An antibody that binds the acyl-coenzyme A thioesterase THEM4 from Clostridia at this site has to deal with mixed chemistry. Hydrophobic side chains from helices and strands lie among loops bearing acids, bases and exposed backbone groups. Covering nonpolar surface is generally favourable, but any polar group that loses its water needs a new partner.

The target sequence is: MEFLYDHMGFACGEQNPQGLHLKFETNGEKVWSTFTPKPEHQGYPGLMHGGLITTVMDEVMARCVNLLGFHGVTARMELRFREGIPIGETIKVEASIVNARKTIVDLEANTYLSNGKLAAEAKARFMVIGKIEEDKKFMNSNNGVKN

The starting antibody Fv is: VH: QVQLQQSGADLVRPGASVKLSCTASGFTNTNLFLHWVKQRPEQGLEWIGRIFLQIGVTKYAPKFQDKATLTADTSSNTAYLQLSSLTSEDTAVYYCGRLSDPDSWGQGTTLTVSS VL: DIVMTQSQKLMSTSVGDRVSITCKASQIIGRSVAWYQQKPGQSPKPLIYLASTRHTGVPDRFTGSGSGTDFTLTINNVQSDDLADYFCLQVFDQYHTFGAGTKLELK

Backbone model:
């Protein structure tokens, strides 16, 4: 996987004790991740915080930019929340590339409950800020395999 | 929905170059990856590389870095595989396809390199 | 480079049998494996992605399993139409790699 991992990143950093520790999977065109919210991830009691849903979806969409060999930053994001996500519910997040231009990538993402019901959807625009190979030296020297 | 039509069989001499095509049709857009795969006679499949049609970004297997060039023409929804410095080792069927669900794969193009 | 090893080049079977085709990755790749079927003169047909998810239209007698380095395609109740070559494909990195293939033939 050519996905970019930061060792202290909140969403996917292996070394961040406060982090979500997301892992990503791909078929070469789309990116997936799963996440099971714990009690400390609540917003309204018993439900995953909407901001954390947003964080997970943003990160999975960012990994679609990695499929192009690039990394970028979120410039704009729009979300629609359809269902509350109970604490302990394993969700599946799916993202894909909608459109790409010179330095802009448009993406979409969907979050599904374990029963397949759509819980949230997002659209985002990312600005490309570099190629993964140019940054790989820094990331790989410090962000190797961790348990 | 997306259908991939590949160019016809080709017979070429060693040392020459060839350009194979793969045209997408249906209700297509250019936000897709097209993959190229080589299959020598009686052999398995080898992944050559892929291109994102919309902006032409490519990735190649290391074995094919100096052999293959992938390009795209978004106005015709066509991807191209150019093979250079042809040898008998390049005699194969070449497929273009998508890794998505639902999938789409072309019918293959037979290339014969013969003196 | 990630090498995908299919140790069995040829497997003989009978209609109605259960067969398992294995594939081993040279490093941990999670579930980033697909399985392809190919009949003579035809394009590759995808069966499985993400190690165990069937493509649309693939019969449920085809099942995929495994994670990490060891992956298996299982065909239950083999049909004559299932006699083909089978390839695993890693999609873990941007340099995808096929296994060498396993031919399934009728006894």
């Amino acid at each position: 996987m050519e996905f970019l991992y930061d060792h202290m990143g909140f969403a996917c950093g292996e070394q961040n004790p406060q982090g979500l520790h997301l892992k990503f999977e791909t078929n070469g065109e789309k990116v997936w991740s799963t996440f099971t919210p714990k009690p400390e991830h609540q917003g309204y009691p018993g439900l995953m915080h909407g901001g954390l849903i947003t964080t997970v979806m943003d990160e999975v969409m960012a990994r679609c930019v990695n499929l192009l060999g690039f990394h970028g930053v979120t410039a704009r994001m729009e979300l629609r929340f359809r269902e509350g996500i109970p604490i302990g519910e394993t969700i599946k997040v799916e993202a894909s590339i909608v459109n790409a231009r010179k330095t802009i990538v448009d993406l979409e993402a969907n979050t599904y409950l374990s029963n397949g019901k759509l819980a949230a959807e997002a659209k985002a625009r990312f600005m490309v800020i570099g190629k993964i190979e140019e940054d790989k030296k820094f990331m790989n020297s410090n962000n190797g395999v961790k348990n | 929905q997306v259908q991939l039509q590949q160019s016809g069989a080709d017979l070429v001499r060693p040392g020459a170059s060839v350009k194979l095509s793969c045209t997408a049709s249906g209700f297509t857009n250019t936000n897709l990856f097209l993959h190229w795969v080589k299959q020598r006679p009686e052999q398995g499949l080898e992944w050559i590389g892929r291109i994102f049609l919309q902006i032409g970004v490519t990735k190649y297997a290391p074995k094919f870095q100096d052999k293959a060039t992938l390009t795209a023409d978004t106005s015709s929804n066509t991807a191209y595989l150019q093979l250079s410095s042809l040898t008998s080792e390049d005699t194969a069927v070449y497929y273009c396809g998508r890794l998505s669900d639902p999938d789409s794969w072309g019918q293959g193009t037979t290339l014969t390199v013969s003196s | 480079d990630i090498v995908m090893t299919q140790s069995q080049k040829l497997m003989s079977t009978s209609v109605g049998d259960r067969v398992s085709i294995t594939c081993k990755a040279s490093q941990i790749i999670g579930r980033s494996v697909a399985w392809y079927q190919q009949k003579p003169g035809q394009s590759p047909k995808p069966l499985i992605y993400l190690a165990s998810t069937r493509h649309t239209g693939v019969p449920d007698r085809f099942t995929g399993s495994g994670s990490g380095t060891d992956f298996t395609l299982t065909i239950n109740n083999v049909q004559s139409d299932d006699l083909a070559d089978y390839f695993c494909l890693q999609v873990f990195d941007q340099y995808h790699t096929f296994g060498a293939g396993t031919k399934l033939e009728l006894k």

All structures and binding effects described here are computed, and none has been measured. Heavy-chain residues carry the prefix H:, light-chain residues L:, and target residues no prefix. Numbering runs sequentially along each chain. Each mutant is made from the incumbent, the best design so far, and compared with it.

Would one anticipate the L:Gln94Leu mutant to bind the target less well than the starting design?

Prediction: No; one would anticipate better binding. In CDR-L3, glutamine hydrogen-bonds to the backbone of Asn66, whereas leucine rests against the neighbouring helix residue Leu67. Covering that hydrophobic side chain is plausibly worth more than the hydrogen bond. Elsewhere, H:Ser100 gains a hydrogen bond to Glu29, while H:Phe33 loses contact with Glu29 and Ile97. This mutant becomes the incumbent.

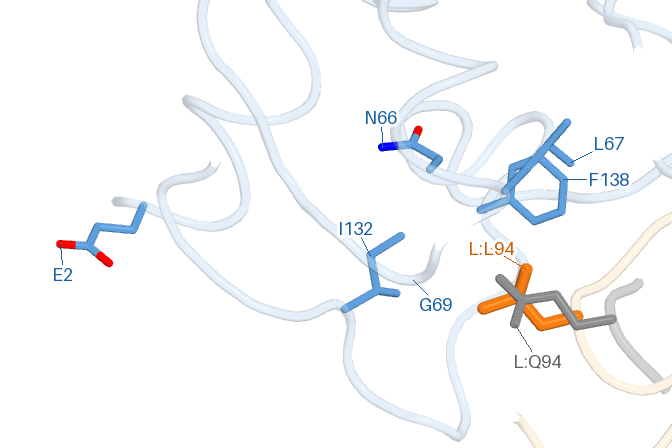
L:Gln94Leu, with the old side chain in gray, the new one in orange, and target residues including Asn66 and Leu67 in blue. Only one of the repeated predictions is pictured each time, with dashes for its possible hydrogen bonds; some don't hold up in repeat predictions, and the text doesn't count them.

What outcome is predicted for H:Phe52Met on complex formation?

Prediction: Complex formation is strongly disfavoured. This CDR-H2 phenylalanine lies against Leu68 and Ile97. Methionine reaches both, and Ala100 too, but the pose shifts and H:Asn31 loses its hydrogen bond to the Ile97 backbone. A rigid ring may seat the heavy chain in a way that a flexible side chain cannot.

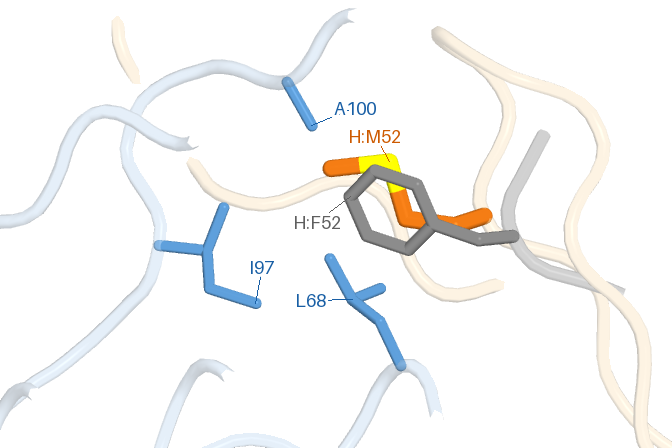
H:Phe52Met with Leu68, Ile97 and Ala100.

What is L:Tyr49Arg expected to do to the strength of the complex?

Prediction: It weakens it. The framework tyrosine only grazes Asn27, and arginine only grazes Trp32, so direct contacts explain little. The cost may be indirect, since L:Arg31 loses its packing against Glu25 and L:Val91 loses Asn27.

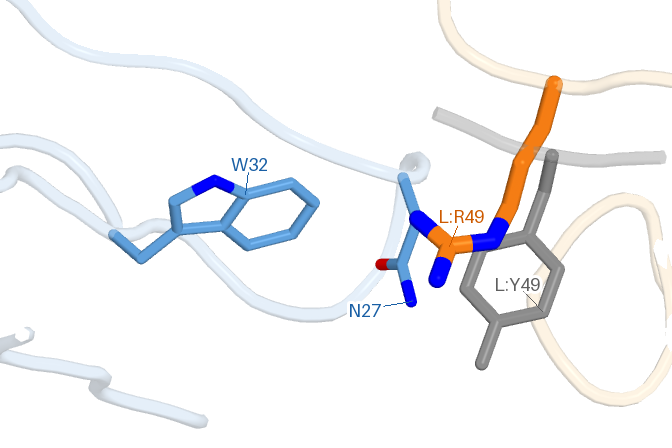
L:Tyr49Arg with Asn27 and Trp32.

Would one anticipate the H:Phe33Ile mutant to bind less well than the incumbent?

Prediction: Yes, much weaker binding is anticipated. This CDR-H1 phenylalanine covers Leu67 and Leu68 while its backbone hydrogen-bonds to Glu29. With isoleucine the antibody cannot be placed reliably, so there are no new contacts to interpret. A shorter, branched side chain probably fails to cover the leucine pair as the ring does.

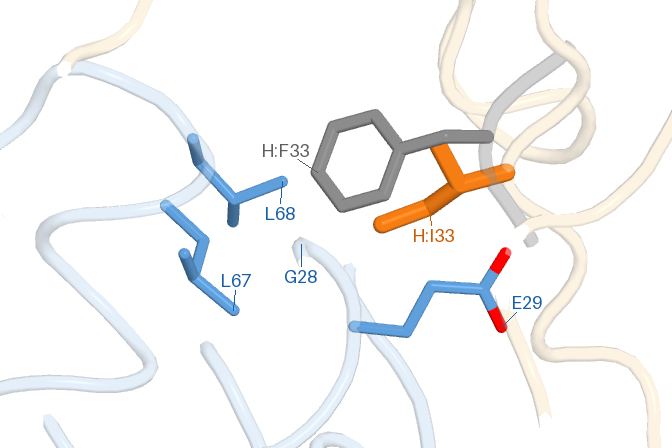
H:Phe33Ile with Gly28, Glu29, Leu67 and Leu68.

How is L:Asp93Trp predicted to affect complex formation?

Prediction: Complex formation is favoured. The CDR-L3 aspartate has no lasting partner on the target. Tryptophan reaches Met1, Phe3, Phe24, Thr26, Val31, Arg63 and Leu67, and the adjacent L:Leu94 picks up Ile132. The broad indole appears to fill a largely hydrophobic patch that a small, charged side chain leaves unused. The swap is carried forward with L:Gln94Leu.

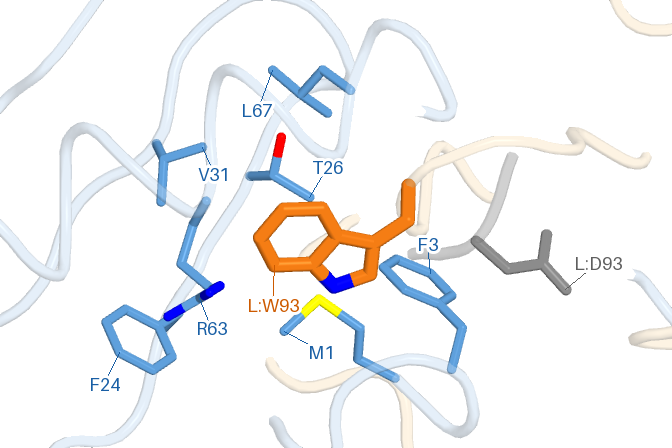
L:Asp93Trp with Met1, Phe3, Phe24, Thr26, Val31, Arg63 and Leu67.

What does L:Tyr95Pro do to the modelled strength of the complex?

Prediction: It weakens it greatly. Tyrosine makes only glancing contact with Glu134, and proline makes none that persists. The pose shifts, however, and L:Trp93 loses Phe24, Thr26 and Val31. Proline restricts the backbone and lacks an amide hydrogen, so it may distort the loop that presents the tryptophan.

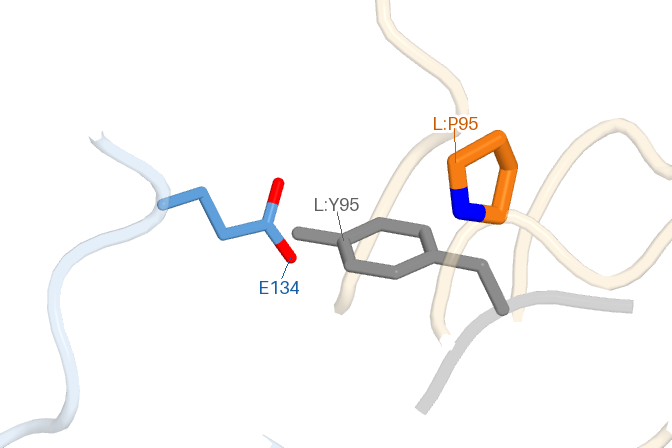
L:Tyr95Pro with Glu134.

Would one anticipate weaker binding from the H:Arg50Ala mutant?

Prediction: Yes, weaker binding is anticipated. The CDR-H2 arginine hydrogen-bonds to the backbone of Leu67, which alanine's methyl group cannot do. H:Lys59 takes up a bond to that backbone, but H:Ile55 loses Phe70 and H:Phe33 loses Glu29. The long donor seems to help hold its neighbours against the target.

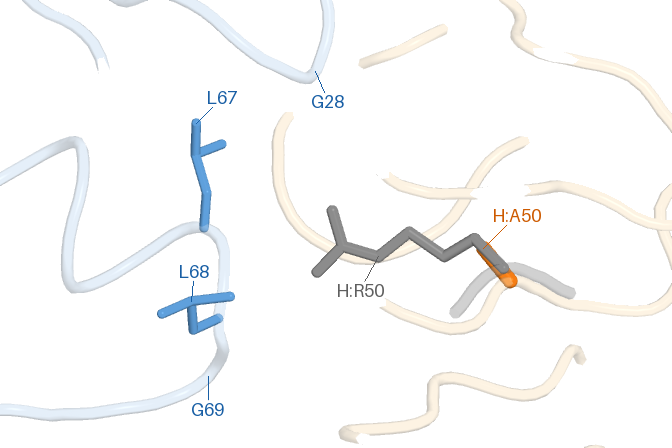
H:Arg50Ala with Gly28, Leu67, Leu68 and Gly69.

What outcome is predicted for complex formation when H:Ile55Phe, L:Ile28Glu and L:Leu94Thr are combined?

Prediction: Complex formation is strongly disfavoured. At H:55, phenylalanine keeps Ala100 and Arg101 but trades Phe70 for Lys102. Glutamate at L:28 gives up faint contacts with Val145 and Asn147. Threonine at L:94 keeps Leu67 and hydrogen-bonds to Asp135, but loses Gly69 and Ile132. Poorer hydrophobic packing is a reasonable explanation, although no single swap can be blamed.

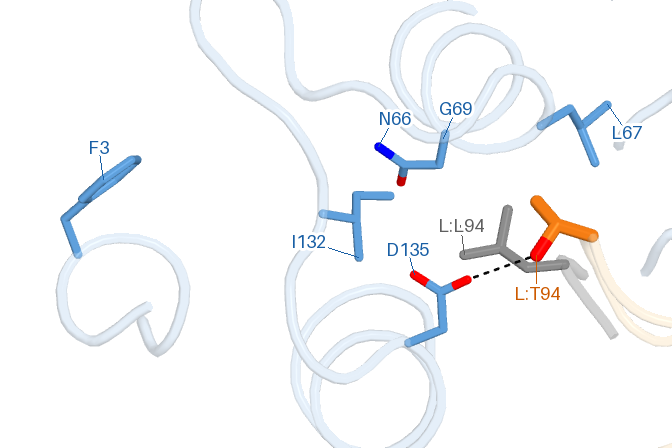
L:Leu94Thr with target residues including Leu67, Gly69, Ile132 and Asp135.

What are H:Arg50Gln, H:Phe52Tyr and L:Leu50Asn together expected to do to the strength of the complex?

Prediction: They weaken it greatly. Glutamine at H:50 merely brushes Leu67, without arginine's hydrogen bond, and asparagine at L:50 in CDR-L2 gives up leucine's contact with Trp32. Tyrosine at H:52 retains Leu68 and Ile97, though H:Asn31 loses its bond to the Ile97 backbone. Both polar and hydrophobic losses may contribute, and their shares cannot be separated.

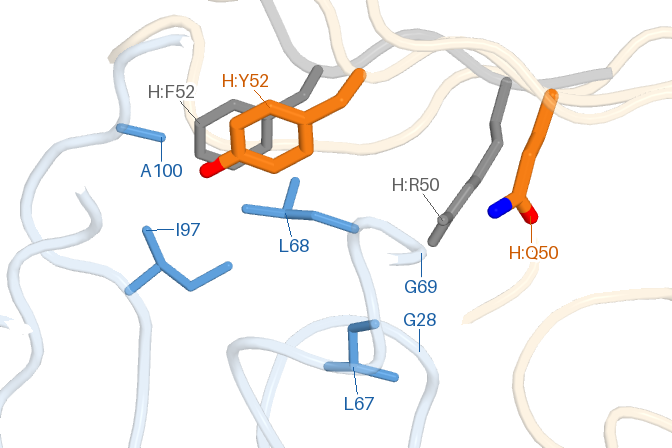
H:Phe52Tyr and H:Arg50Gln with target residues including Leu67, Leu68 and Ile97.

Would one anticipate the H:Leu99Glu mutant to bind less well than the incumbent?

Prediction: Yes, far weaker binding is anticipated. Either residue at this CDR-H3 position only skims Asn27, which does not account for so large an effect. One possibility is that a carboxylate is costly to desolvate near the target loop bearing Glu29. Elsewhere, L:Ser32 loses its hydrogen bond to the Thr26 backbone, and L:Trp93 loses Met1.

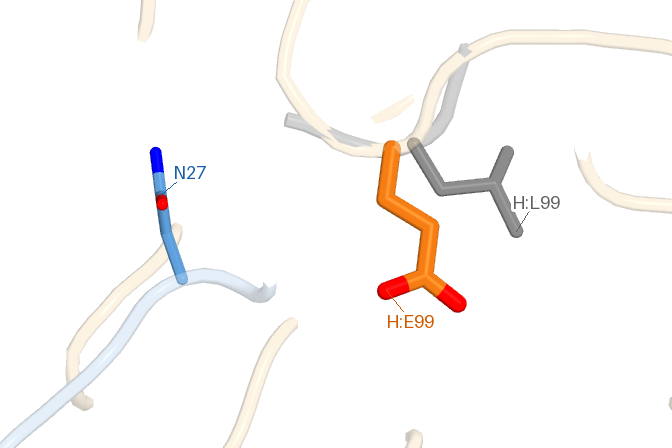
H:Leu99Glu with Asn27.

How is H:Ser100Arg predicted to affect complex formation?

Prediction: Complex formation is disfavoured. This CDR-H3 serine sits against Glu29 and hydrogen-bonds to it. Arginine stays in contact but forms neither that bond nor a salt bridge, despite its opposite charge. Glu29 already pairs with H:Arg98, and a small hydroxyl probably fits the remaining space better than a second long cation.

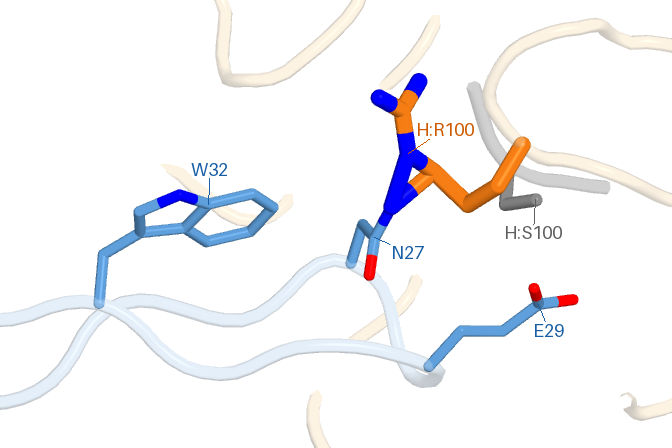
H:Ser100Arg with Asn27, Glu29 and Trp32.

What does L:Phe92Leu do to the computed strength of the complex?

Prediction: It weakens it. The CDR-L3 phenylalanine lies against Met1 and Val145. Leucine loses both, making only marginal contact with Asn140, and the pose shifts. Hydrophobicity alone seems insufficient here; the reach or flat face of a ring may matter.

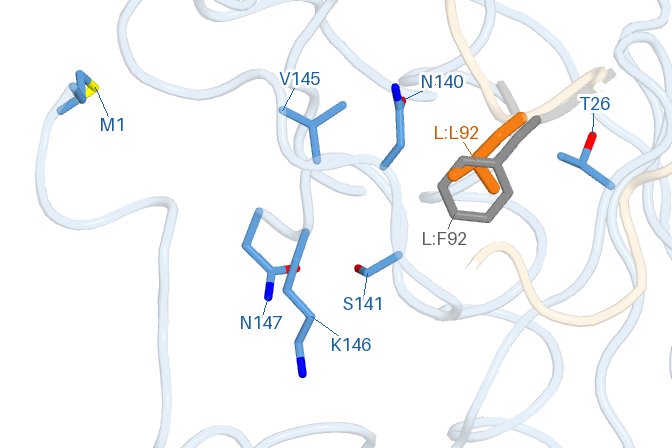
L:Phe92Leu with target residues including Met1, Asn140 and Val145.

Would one anticipate weaker binding from a mutant combining H:Ile55Val, L:Ile28Val and L:Ser32Arg?

Prediction: Yes, much weaker binding is anticipated. The shorter valine at H:55 keeps Ala100 but loses Phe70 and Arg101, while L:28 stays peripheral. Arginine at L:32 bonds to the backbone of Phe24, where serine bonds to that of Thr26. The hydrogen bond from H:Ser100 to Glu29 also disappears. Lost packing and added bulk in CDR-L1 are both plausible causes, but neither is isolated.

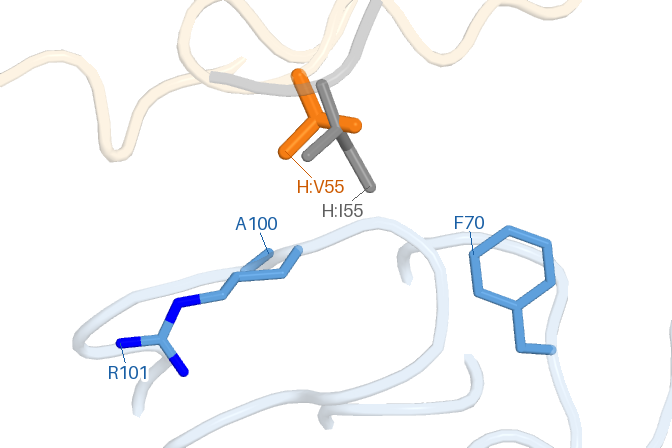
H:Ile55Val with Phe70, Ala100 and Arg101.

What outcome is predicted for L:Leu94Ser on complex formation?

Prediction: Complex formation is strongly disfavoured. In the incumbent, leucine nestles against Leu67, Gly69 and Ile132, whereas serine holds no stable contact. Together with the glutamine and the threonine-containing mutant, this suggests that the position needs nonpolar bulk more than hydrogen bonding.

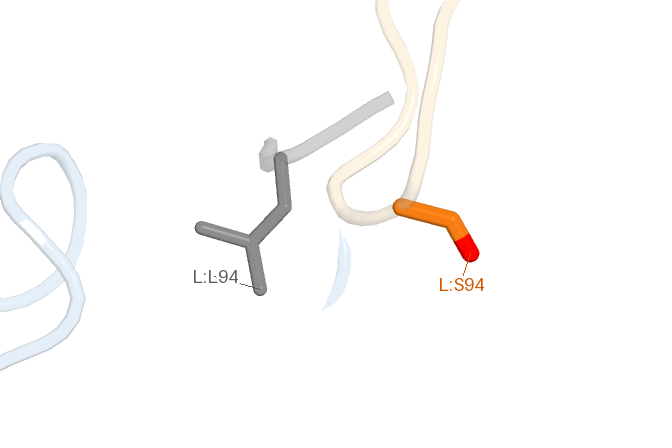
L:Leu94Ser, with the old binder laid onto the new pose and no target residue close enough to be drawn.

What are H:Gln54Ser, L:Gly30Arg and L:Phe92Tyr together expected to do to the strength of the complex?

Prediction: They strengthen it. Glycine at L:30 in CDR-L1 scarcely reaches Asn147, whereas arginine lies along Lys23 and Glu25, forms a salt bridge with Glu25 and hydrogen-bonds to the Phe24 backbone. Its neighbour L:Arg31 loses its own salt bridge to Glu25. Tyrosine keeps a ring at L:92, exchanging packing against Met1 and Val145 for a hydrogen bond to the Met1 backbone.

Serine at H:54 gives up glutamine's hydrogen bonds to Asn99 and the Ala100 backbone, but H:Asn31 takes over both partners while releasing the Ile97 backbone. The new arginine contacts are an attractive explanation, yet the gain can only be assigned to the set. All three swaps enter the incumbent.

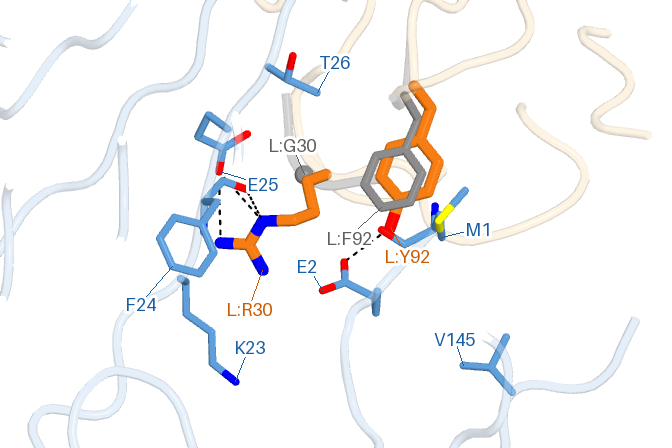
L:Phe92Tyr and L:Gly30Arg with target residues including Met1, Lys23, Phe24 and Glu25.

Would one anticipate the L:Arg31Lys mutant to bind less well than the incumbent?

Prediction: No, comparable binding is anticipated. Both residues lean against Glu25 and hydrogen-bond to it through their own backbone. With L:Arg30 supplying the salt bridge, the guanidinium group at L:31 appears dispensable. The incumbent keeps its arginine.

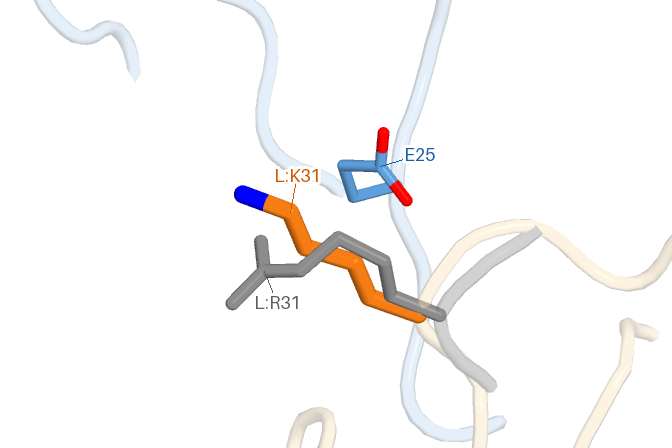
L:Arg31Lys with Glu25.

How are H:Phe52Val, H:Lys59Asn and H:Ser100Leu together predicted to affect complex formation?

Prediction: Complex formation is disfavoured. Valine at H:52 keeps Leu68 but loses Ile97 and Ala100. Asparagine at H:59 forfeits the salt bridge to Glu133 and only brushes Glu134. Leucine at H:100 contacts Asn27 in place of serine's hydrogen bond to Glu29. H:Asn31 also loses bonds to Asn99 and the Val98 backbone. The result agrees with the single swaps at H:52 and H:100, but does not establish the cost of each change.

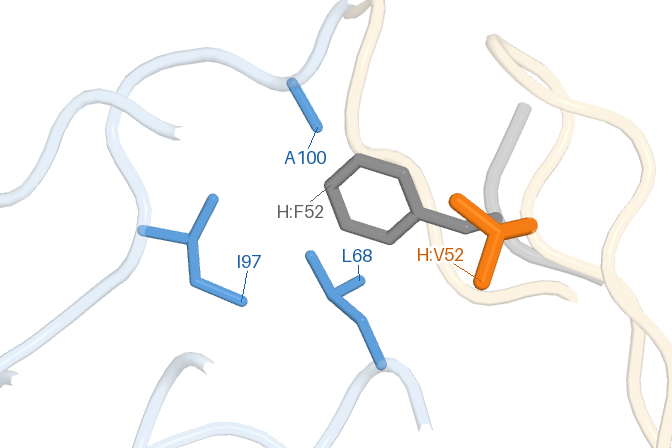
H:Phe52Val with Leu68, Ile97 and Ala100.

The best design overall carries H:Gln54Ser, L:Gly30Arg, L:Phe92Tyr, L:Asp93Trp and L:Gln94Leu. It is predicted to bind far better than the starting antibody, and its interface is modelled with confidence.

Its sequence is: VH: QVQLQQSGADLVRPGASVKLSCTASGFTNTNLFLHWVKQRPEQGLEWIGRIFLSIGVTKYAPKFQDKATLTADTSSNTAYLQLSSLTSEDTAVYYCGRLSDPDSWGQGTTLTVSS VL: DIVMTQSQKLMSTSVGDRVSITCKASQIIRRSVAWYQQKPGQSPKPLIYLASTRHTGVPDRFTGSGSGTDFTLTINNVQSDDLADYFCLQVYWLYHTFGAGTKLELK

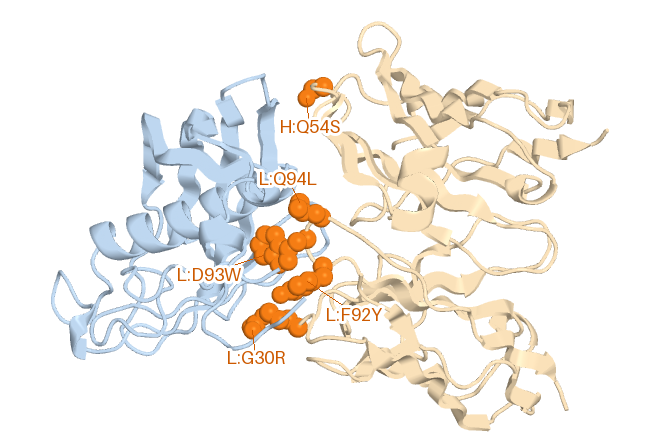
The whole final complex, with the target in pale blue, the binder in pale orange, and side chains that differ from the start as orange spheres.

Against this target, the predictions favour hydrophobic coverage around Leu67 and Leu68. The clearest gains come from CDR-L3, with a large aromatic at L:93 reaching Phe24, Val31 and Leu67, and a leucine at L:94 beside it. They also favour a ring at L:92 and phenylalanines at H:33 and H:52. Isoleucine at H:55 against Phe70 and leucine at L:50 against Trp32 extend the coverage, though both are varied only in combined mutants.

Around this core, the predictions favour polar groups of suitable length: arginine at H:50 for the Leu67 backbone, and serine at H:100 for Glu29. The final model also pairs Glu25 with L:Arg30, Glu29 with H:Arg98 and Glu133 with H:Lys59, while H:Asn31 bonds to the strand from Val98 to Ala100. Either arginine or lysine serves at L:31.

The predictions argue against replacing the interface rings with aliphatic side chains, and against a small polar residue at L:94, proline at L:95 or glutamate at H:99. Arginine at H:100 or L:49 is also predicted to weaken binding, so added positive charge seems useful only where it can reach a partner with suitable geometry.